Substitutions in a nanobody directed at the ribonuclease P protein

The target is the protein component of ribonuclease P, the enzyme that trims the 5′ leader from precursor tRNA, here from a bacterium of the Terrabacteria group. The site combines a helical face and its flanking loops with a β-strand and nearby helical residues.

Target sequence: MKKKYRIKKYSEIDAVYRKRDAKNDSYFAVYQANDPEAKNFRFAMSIGTKYGNAVQRNLIKRRVRMIVSDLQDQFIINKLFLIVIRPKAKQLDYQEIKSKLTLLLKKSKLMENKNAKTL

Starting nanobody sequence: QVQLVESGGALVQPGGSLRLSCAASGFTSSFSLMRWYRQAPGKEREWVAGIITGSGSTSYEDSVEGRFTISRDDARNTVYLQMNSLKPEDTAVYYCTKEVFDLSSQTQDDYWGQGTQVTVSS

Backbone model:
């Protein structure tokens, strides 16, 4: 994943930790914070050891990165977000992961409303 | 070797107090977030309180703010939850978590303890 989308300082993830408002389902949670100095959105993932072994954890991380990359032009640039991957997400295939994450990202107000933008 | 151990859960009467402890061992020194969650029978797990080890910033779920206090002892790698004015709806298994962010992997790893039972009833 390109360096411009990476969190660079611990203080930046600290802002996400302070937010109490997460959007979540049984598989994922999304925390977000404003990032007024950013020129691009940035994100990270949270995954626990209870999810699975290293191969399983790397697979889900790769799939989540692919989904975020596919959606990258739709994100609001002054946002920083954390995607929490819960153990139940192991049972999902790629299309289910994409559908559920996209819904949560929209509910978290992380994506631009392209239809309203042209007015 | 990494381990989180909760203790201090008990049966108490409404209006009573308890202090829970969460001892962390085997972790390397790093920036982390420690949290308490709880899960009542038949309900989803809910966040209760959190503390950031770097800054000492604390936060609370609205229903416990003013009654519960999270604190830390950095020398012992222990986090506490002081619970005052306990109510029957506070009955739950309480879990301690530690979340450790790694800048190089851009991944936060989270760790959970086994839980300690708090029961508030007459």
């Amino acid at each position: 994943m390109k360096k411009k989308y990476r969190i660079k300082k611990y203080s930046e993830i600290d802002a996400v930790y302070r937010k109490r408002d997460a959007k979540n389902d049984s598989y994922f949670a999304v925390y977000q914070a404003n990032d007024p100095e950013a020129k691009n959105f940035r994100f990270a993932m949270s995954i626990g050891t209870k999810y699975g072994n290293a191969v399983q954890r790397n697979l889900i991380k790769r799939r989540v990165r692919m989904i975020v990359s596919d959606l990258q032009d739709q994100f609001i640039i002054n946002k920083l977000f954390l995607i929490v991957i819960r153990p139940k997400a192991k049972q999902l295939d790629y299309q289910e992961i994409k559908s559920k994450l996209t819904l949560l990202l929209k509910k978290s107000k992380l994506m631009e409303n392209k239809n309203a933008k042209t007015l | 070797q990494v381990q989180l151990v909760e203790s201090g859960g008990a049966l108490v009467q409404p209006g009573g107090s308890l202090r829970l402890s969460c001892a962390a061992s085997g972790f390397t020194s790093s920036f982390s977030l420690m949290r308490w969650y709880r899960q009542a029978p038949g309900k989803e797990r809910e966040w209760v309180a959190g503390i950031i080890t770097g800054s000492g910033s604390t936060s609370y779920e609205d229903s416990v703010e003013g009654r519960f206090t999270i604190s830390r002892d950095d020398a012992r790698n222990t986090v506490y939850l002081q619970m005052n004015s306990l109510k029957p709806e506070d009955t739950a298994v309480y879990y301690c978590t530690k979340e450790v962010f790694d800048l190089s992997s851009q991944t936060q790893d989270d760790y959970w303890g086994q839980g300690t039972q708090v029961t508030v009833s007459s």

All structures and outcomes described here are computed, and none has been measured. Residues are numbered sequentially along each chain, without an antibody numbering scheme.

At the start, the binder's CDR1 and CDR2 loops rest against the target helix carrying Y10, D14 and Y17, while CDR3 pairs with the target strand at M45 and I47. Each candidate is made from, and compared with, the best design so far, called the baseline.

The first candidate is S30R/S104Q. Binder S30 has no steady partner, and S104 has a backbone hydrogen bond with target R6. The pair is computed to be unfavorable. The variant cannot be placed reliably on the target, and neither substitution can be singled out.

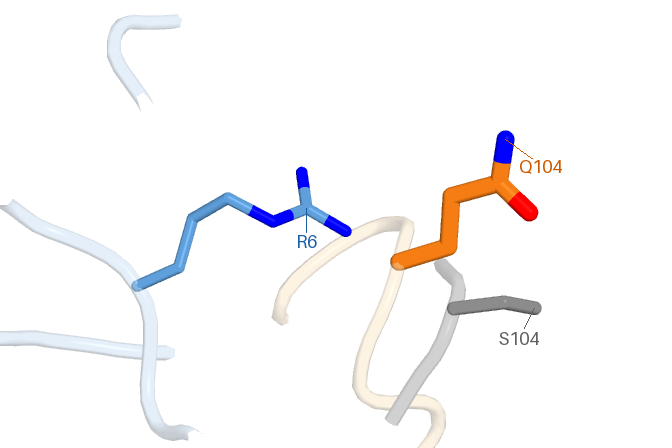
S104Q near target R6, with the variant laid onto the baseline pose; the old side chain is gray, the new one orange and target residues blue. Throughout, dashed lines are the polar contacts of just the one model drawn; a bond that most other predictions lack is treated as absent in the text.

S105Y enlarges a CDR3 serine that only grazes target R65. It comes out behind in the prediction. With no dependable model of the complex, the cause remains open.

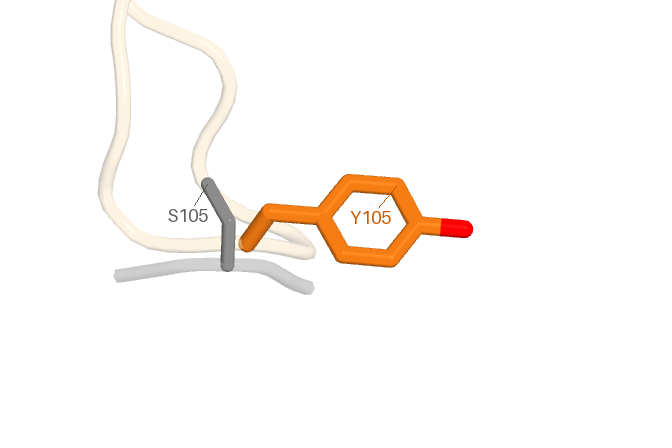
S105Y, with no target residue close enough to draw.

F101I replaces a CDR3 ring lying against target I7, Y10, I13 and A44. The substitution is computed to be unfavorable, and the binding mode becomes uncertain. Isoleucine is also hydrophobic, but may cover this patch less fully.

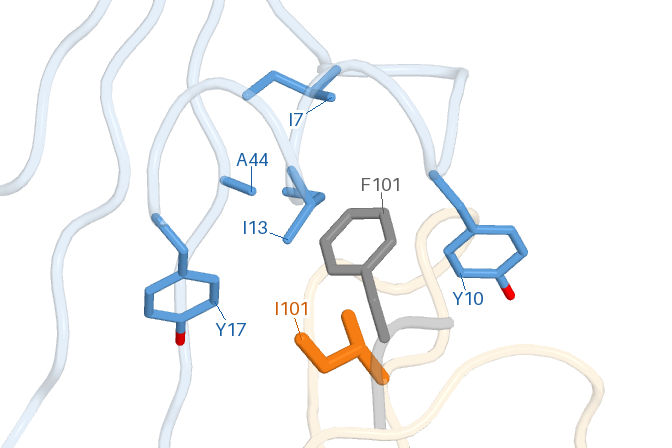
F101I among target I7, Y10, I13, Y17 and A44.

Q108M changes a CDR3 glutamine that hydrogen-bonds to target Y17, touches S46 and pairs with the backbone of M45 and I47. This candidate falls behind in the prediction and has no reliable pose. Methionine has similar length, so the missing amide may be what matters.

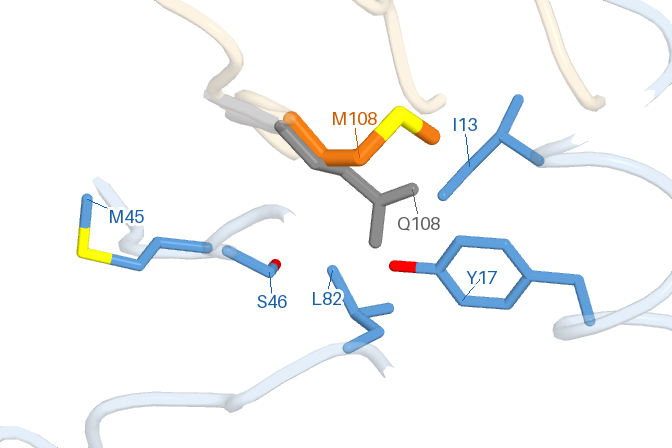
Q108M with target I13, Y17, M45, S46 and L82.

Q106T shortens a glutamine that lies against target R6 and I7, hydrogen-bonds to the I7 backbone and pairs with the main chain of M45. It is computed to be strongly unfavorable. No trustworthy pose results, but threonine plausibly lacks the reach this position needs.

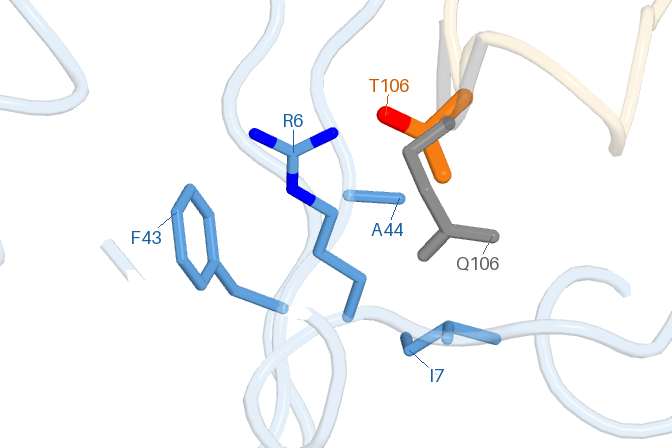
Q106T beside target R6, I7, F43 and A44.

F31R puts a charge in CDR1 where a ring meets target Y10. It comes out far behind in the prediction, with its placement unresolved. A flexible cation is probably a poor replacement for that aromatic surface.

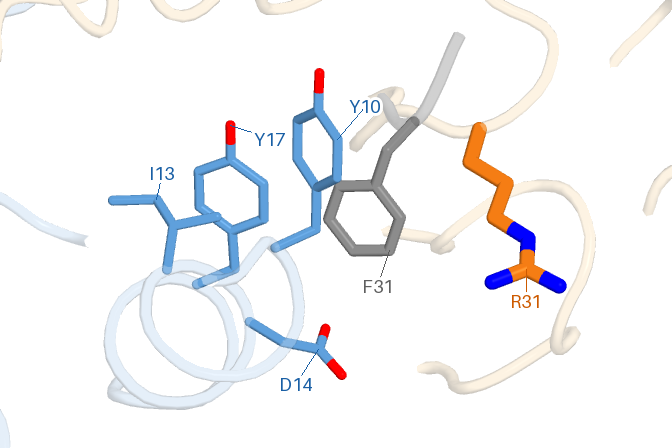
F31R laid onto the baseline pose, with target Y10, I13, D14 and Y17.

T107N alters a CDR3 threonine in only glancing contact with target M45, I47, K61 and R65. It is computed to be favorable and becomes the baseline. N107 hydrogen-bonds to target R57, which may help anchor the loop. Elsewhere, binder S55 gains a hydrogen bond to target D14, and binder F101 trades target Y10 for M45. Binder L33 and W47 lose their contacts with target Y17 and R20, respectively, so the gain may reflect a broader repositioning.

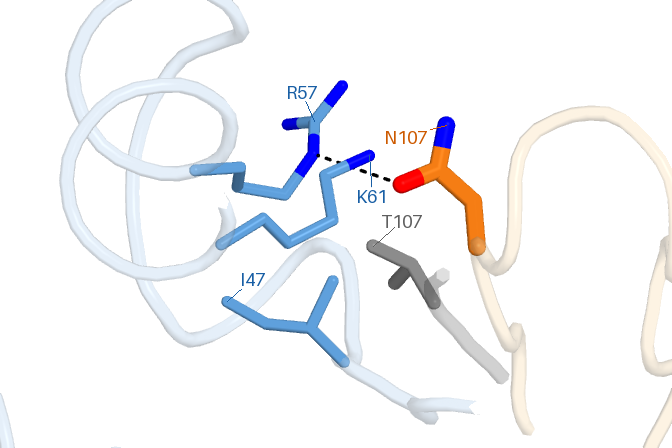
T107N with target I47, R57 and K61, the old binder laid onto the new pose.

S59E introduces an acid where a CDR2 serine touches target R20. The candidate comes out behind in the prediction. E59 keeps the contact and forms a salt bridge with that arginine, so the contacts do not explain the result. An exposed ion pair may not repay the cost of shedding water.

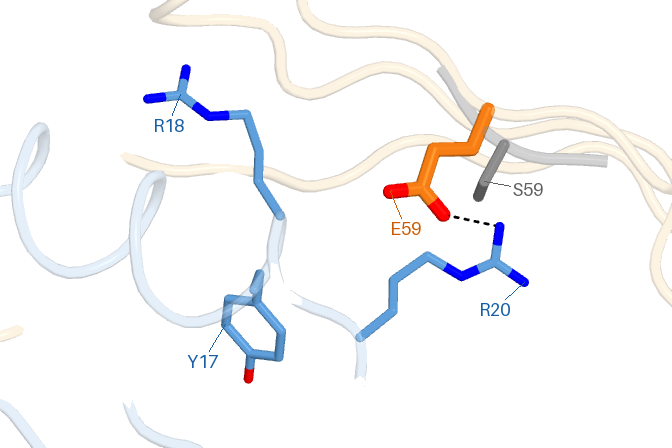
S59E near target Y17, R18 and R20.

Q108V replaces a glutamine that, in this baseline, pairs with the backbone of target I47 and T49 and rests on G48. It is computed to be strongly unfavorable, and no clear pose emerges. Valine generally suits strands, but that tendency appears insufficient here.

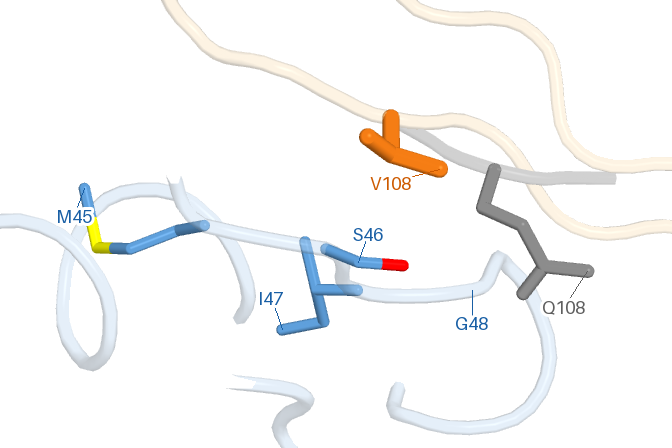
Q108V alongside target M45, S46, I47 and G48.

N107L removes the amide that hydrogen-bonds to target R57. In the prediction it trails the baseline. Leucine lies against target T49 and R57, while binder Q108 loses its backbone bond to T49. The added packing apparently does not make up for the polar interactions.

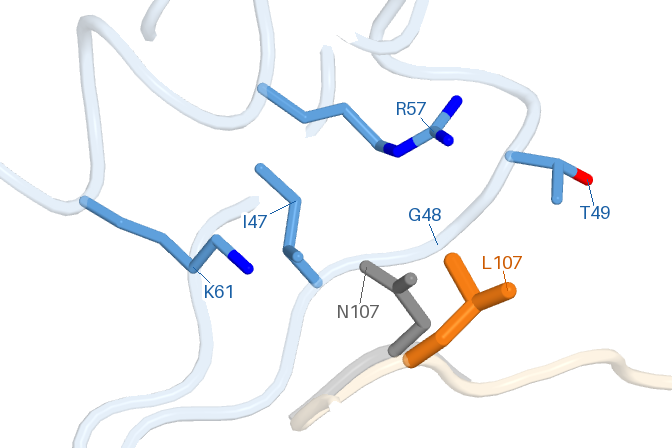
N107L with target I47, G48, T49, R57 and K61.

F101L exchanges the ring that now contacts target I13, M45 and S46. It comes out far behind in the prediction and cannot be docked with confidence. Together with F101I, this suggests that the size or flatness of the ring matters beyond hydrophobicity.

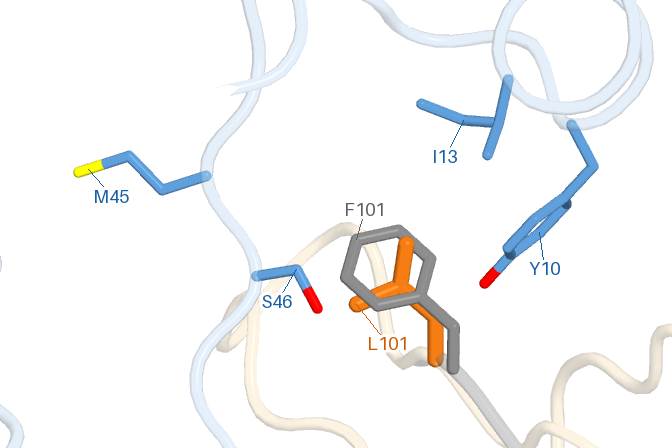
F101L among target Y10, I13, M45 and S46.

Q108L places leucine at the position paired with target I47 and T49. The computed effect is strongly unfavorable, and the pose is again uncertain. Methionine, valine and leucine differ in shape but all lack the amide, which suggests a role for polarity even where the modelled hydrogen bonds use the backbone.

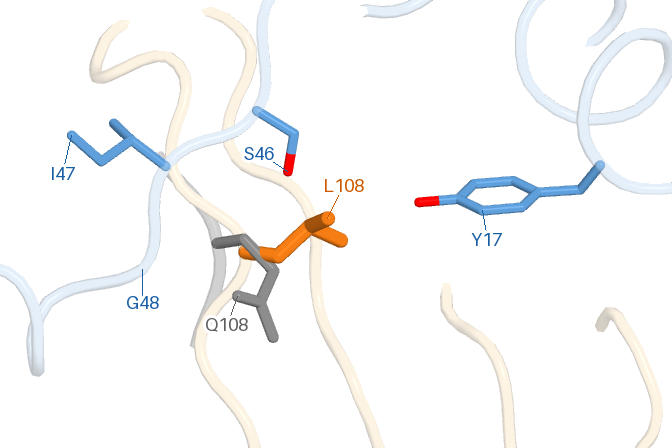
Q108L laid onto the baseline pose, with target Y17, S46, I47 and G48.

N107V swaps the hydrogen-bond partner of target R57 for a small branched residue. It is computed to be unfavorable. Valine only brushes target I47, T49 and R57, and binder F31 loses contact with target D14. Like threonine and leucine, it lacks asparagine's bond to the arginine, the likely common cause.

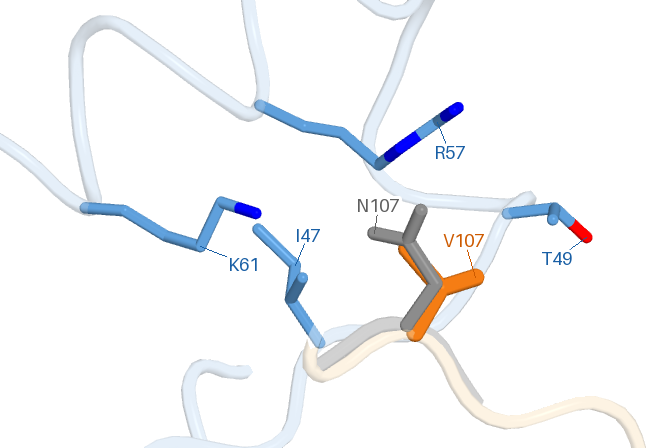
N107V near target I47, T49, R57 and K61.

S30R/G54Y changes a CDR1 serine that now touches target Y10 and a CDR2 glycine with no steady partner. The pair comes out far ahead in the prediction, and both substitutions join N107 in the baseline. R30 keeps the Y10 contact, and Y54 spreads over target Y10, S11 and D14. Binder L33 regains target Y17, while binder F101 loses target M45. Fuller coverage of the helix by tyrosine is a plausible reason, but neither substitution is tested alone.

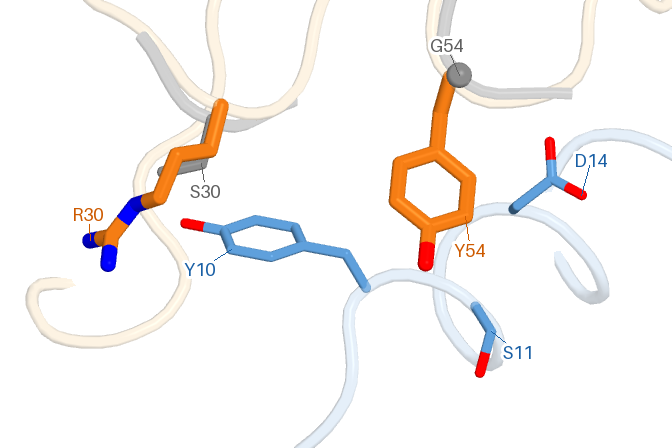
G54Y and S30R with target Y10, S11 and D14.

Q106Y replaces a glutamine that now touches target M45, hydrogen-bonds to its backbone and pairs with the main chain of I47. It is computed to be strongly unfavorable. Only the I47 pairing survives. Binder L33 and I52 also lose target Y17, and binder Y54 loses target D14. As with threonine, the long amide seems to be missed, and the bulky ring may also shift the binder.

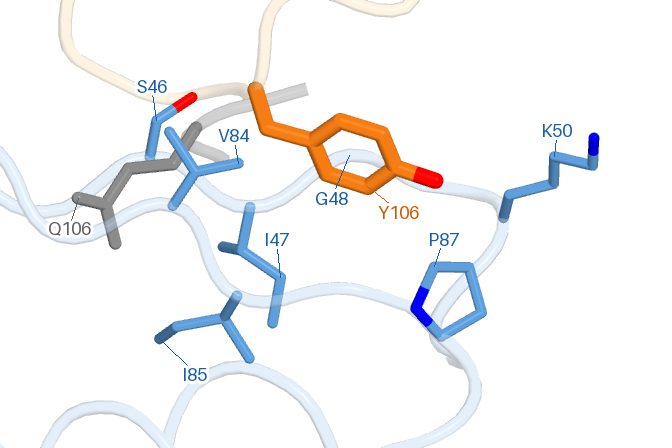
Q106Y with target residues including S46, I47, G48 and K50, the old binder laid onto the new pose.

F31H/S105Q alters a ring now spanning target Y10, I13, D14 and Y17, and a serine with a backbone hydrogen bond to target K61. The prediction puts it far behind, without a dependable pose. A more polar residue at binder position 31 may be at fault, as with arginine, but S105Q could contribute.

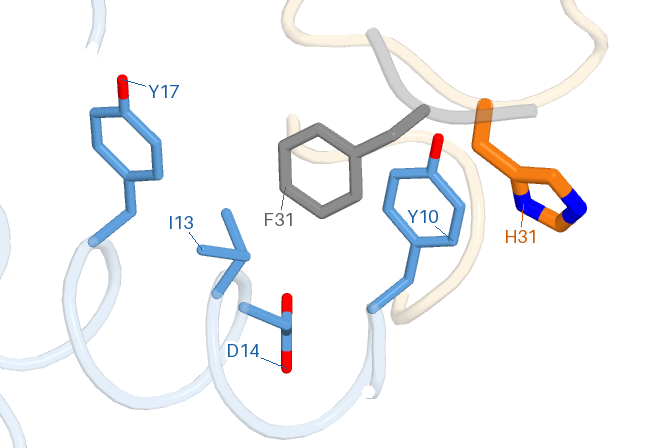
F31H laid onto the baseline pose, with target Y10, I13, D14 and Y17.

L33F/F101L changes the leucine against target Y17 and the phenylalanine against target I13 and S46. The combination is computed to be strongly unfavorable. Both positions keep their partners, and L101 adds a backbone hydrogen bond with target Y10. Binder I52 also reaches target D14, and binder Q108 bonds to target S46. These contacts do not explain the loss. The earlier F101L result casts suspicion on that substitution, leaving the effect of L33F unknown.

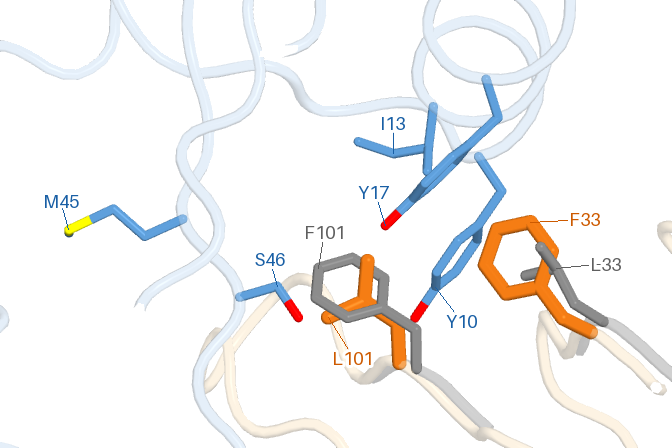
F101L and L33F with target Y10, I13, Y17, M45 and S46.

L33I moves the branch point of the CDR1 side chain touching target Y17. It comes out ahead in the prediction and is kept. Isoleucine has the same partner, so any improvement in fit is too subtle for the contacts to show.

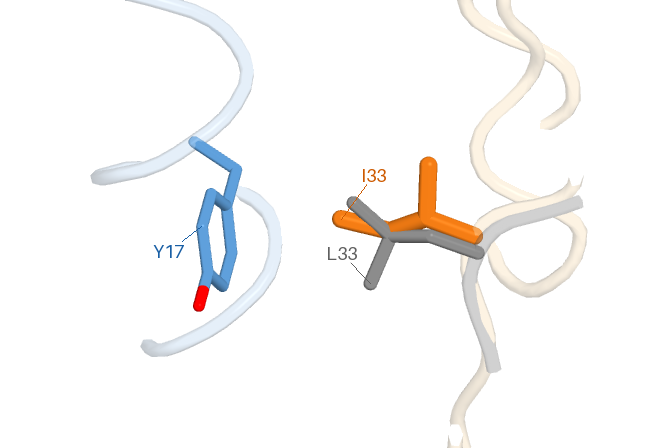
L33I beside target Y17.

The best design overall is S30R/L33I/G54Y/T107N, which is far ahead of the start in the prediction and has a confidently modelled interface.

Final sequence: QVQLVESGGALVQPGGSLRLSCAASGFTSRFSIMRWYRQAPGKEREWVAGIITYSGSTSYEDSVEGRFTISRDDARNTVYLQMNSLKPEDTAVYYCTKEVFDLSSQNQDDYWGQGTQVTVSS

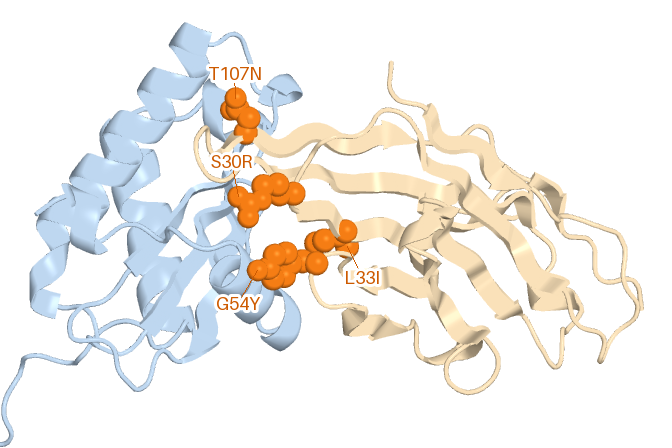
The final complex, with the target pale blue, the binder pale orange and side chains that differ from the start as orange spheres.

The predictions favor a binder that covers the target helix with aromatic and aliphatic side chains and meets the strand with polar ones. On the helix, binder F31 spans target Y10 to Y17, binder F101 and L103 meet target I13, and isoleucine is preferred to leucine at binder position 33. Binder R30 and Y54 are favored as a pair around target Y10. Along the strand, the preference is for amides: binder Q106 and Q108 pair with the target backbone at I47 and T49, while binder N107 reaches target R57.

The predictions argue against aliphatic replacements for binder F101, arginine at 31, tyrosine at 105, threonine or tyrosine at 106, and nonpolar side chains at 107 or 108. They also favor serine over glutamate at binder position 59, despite the salt bridge that glutamate offers.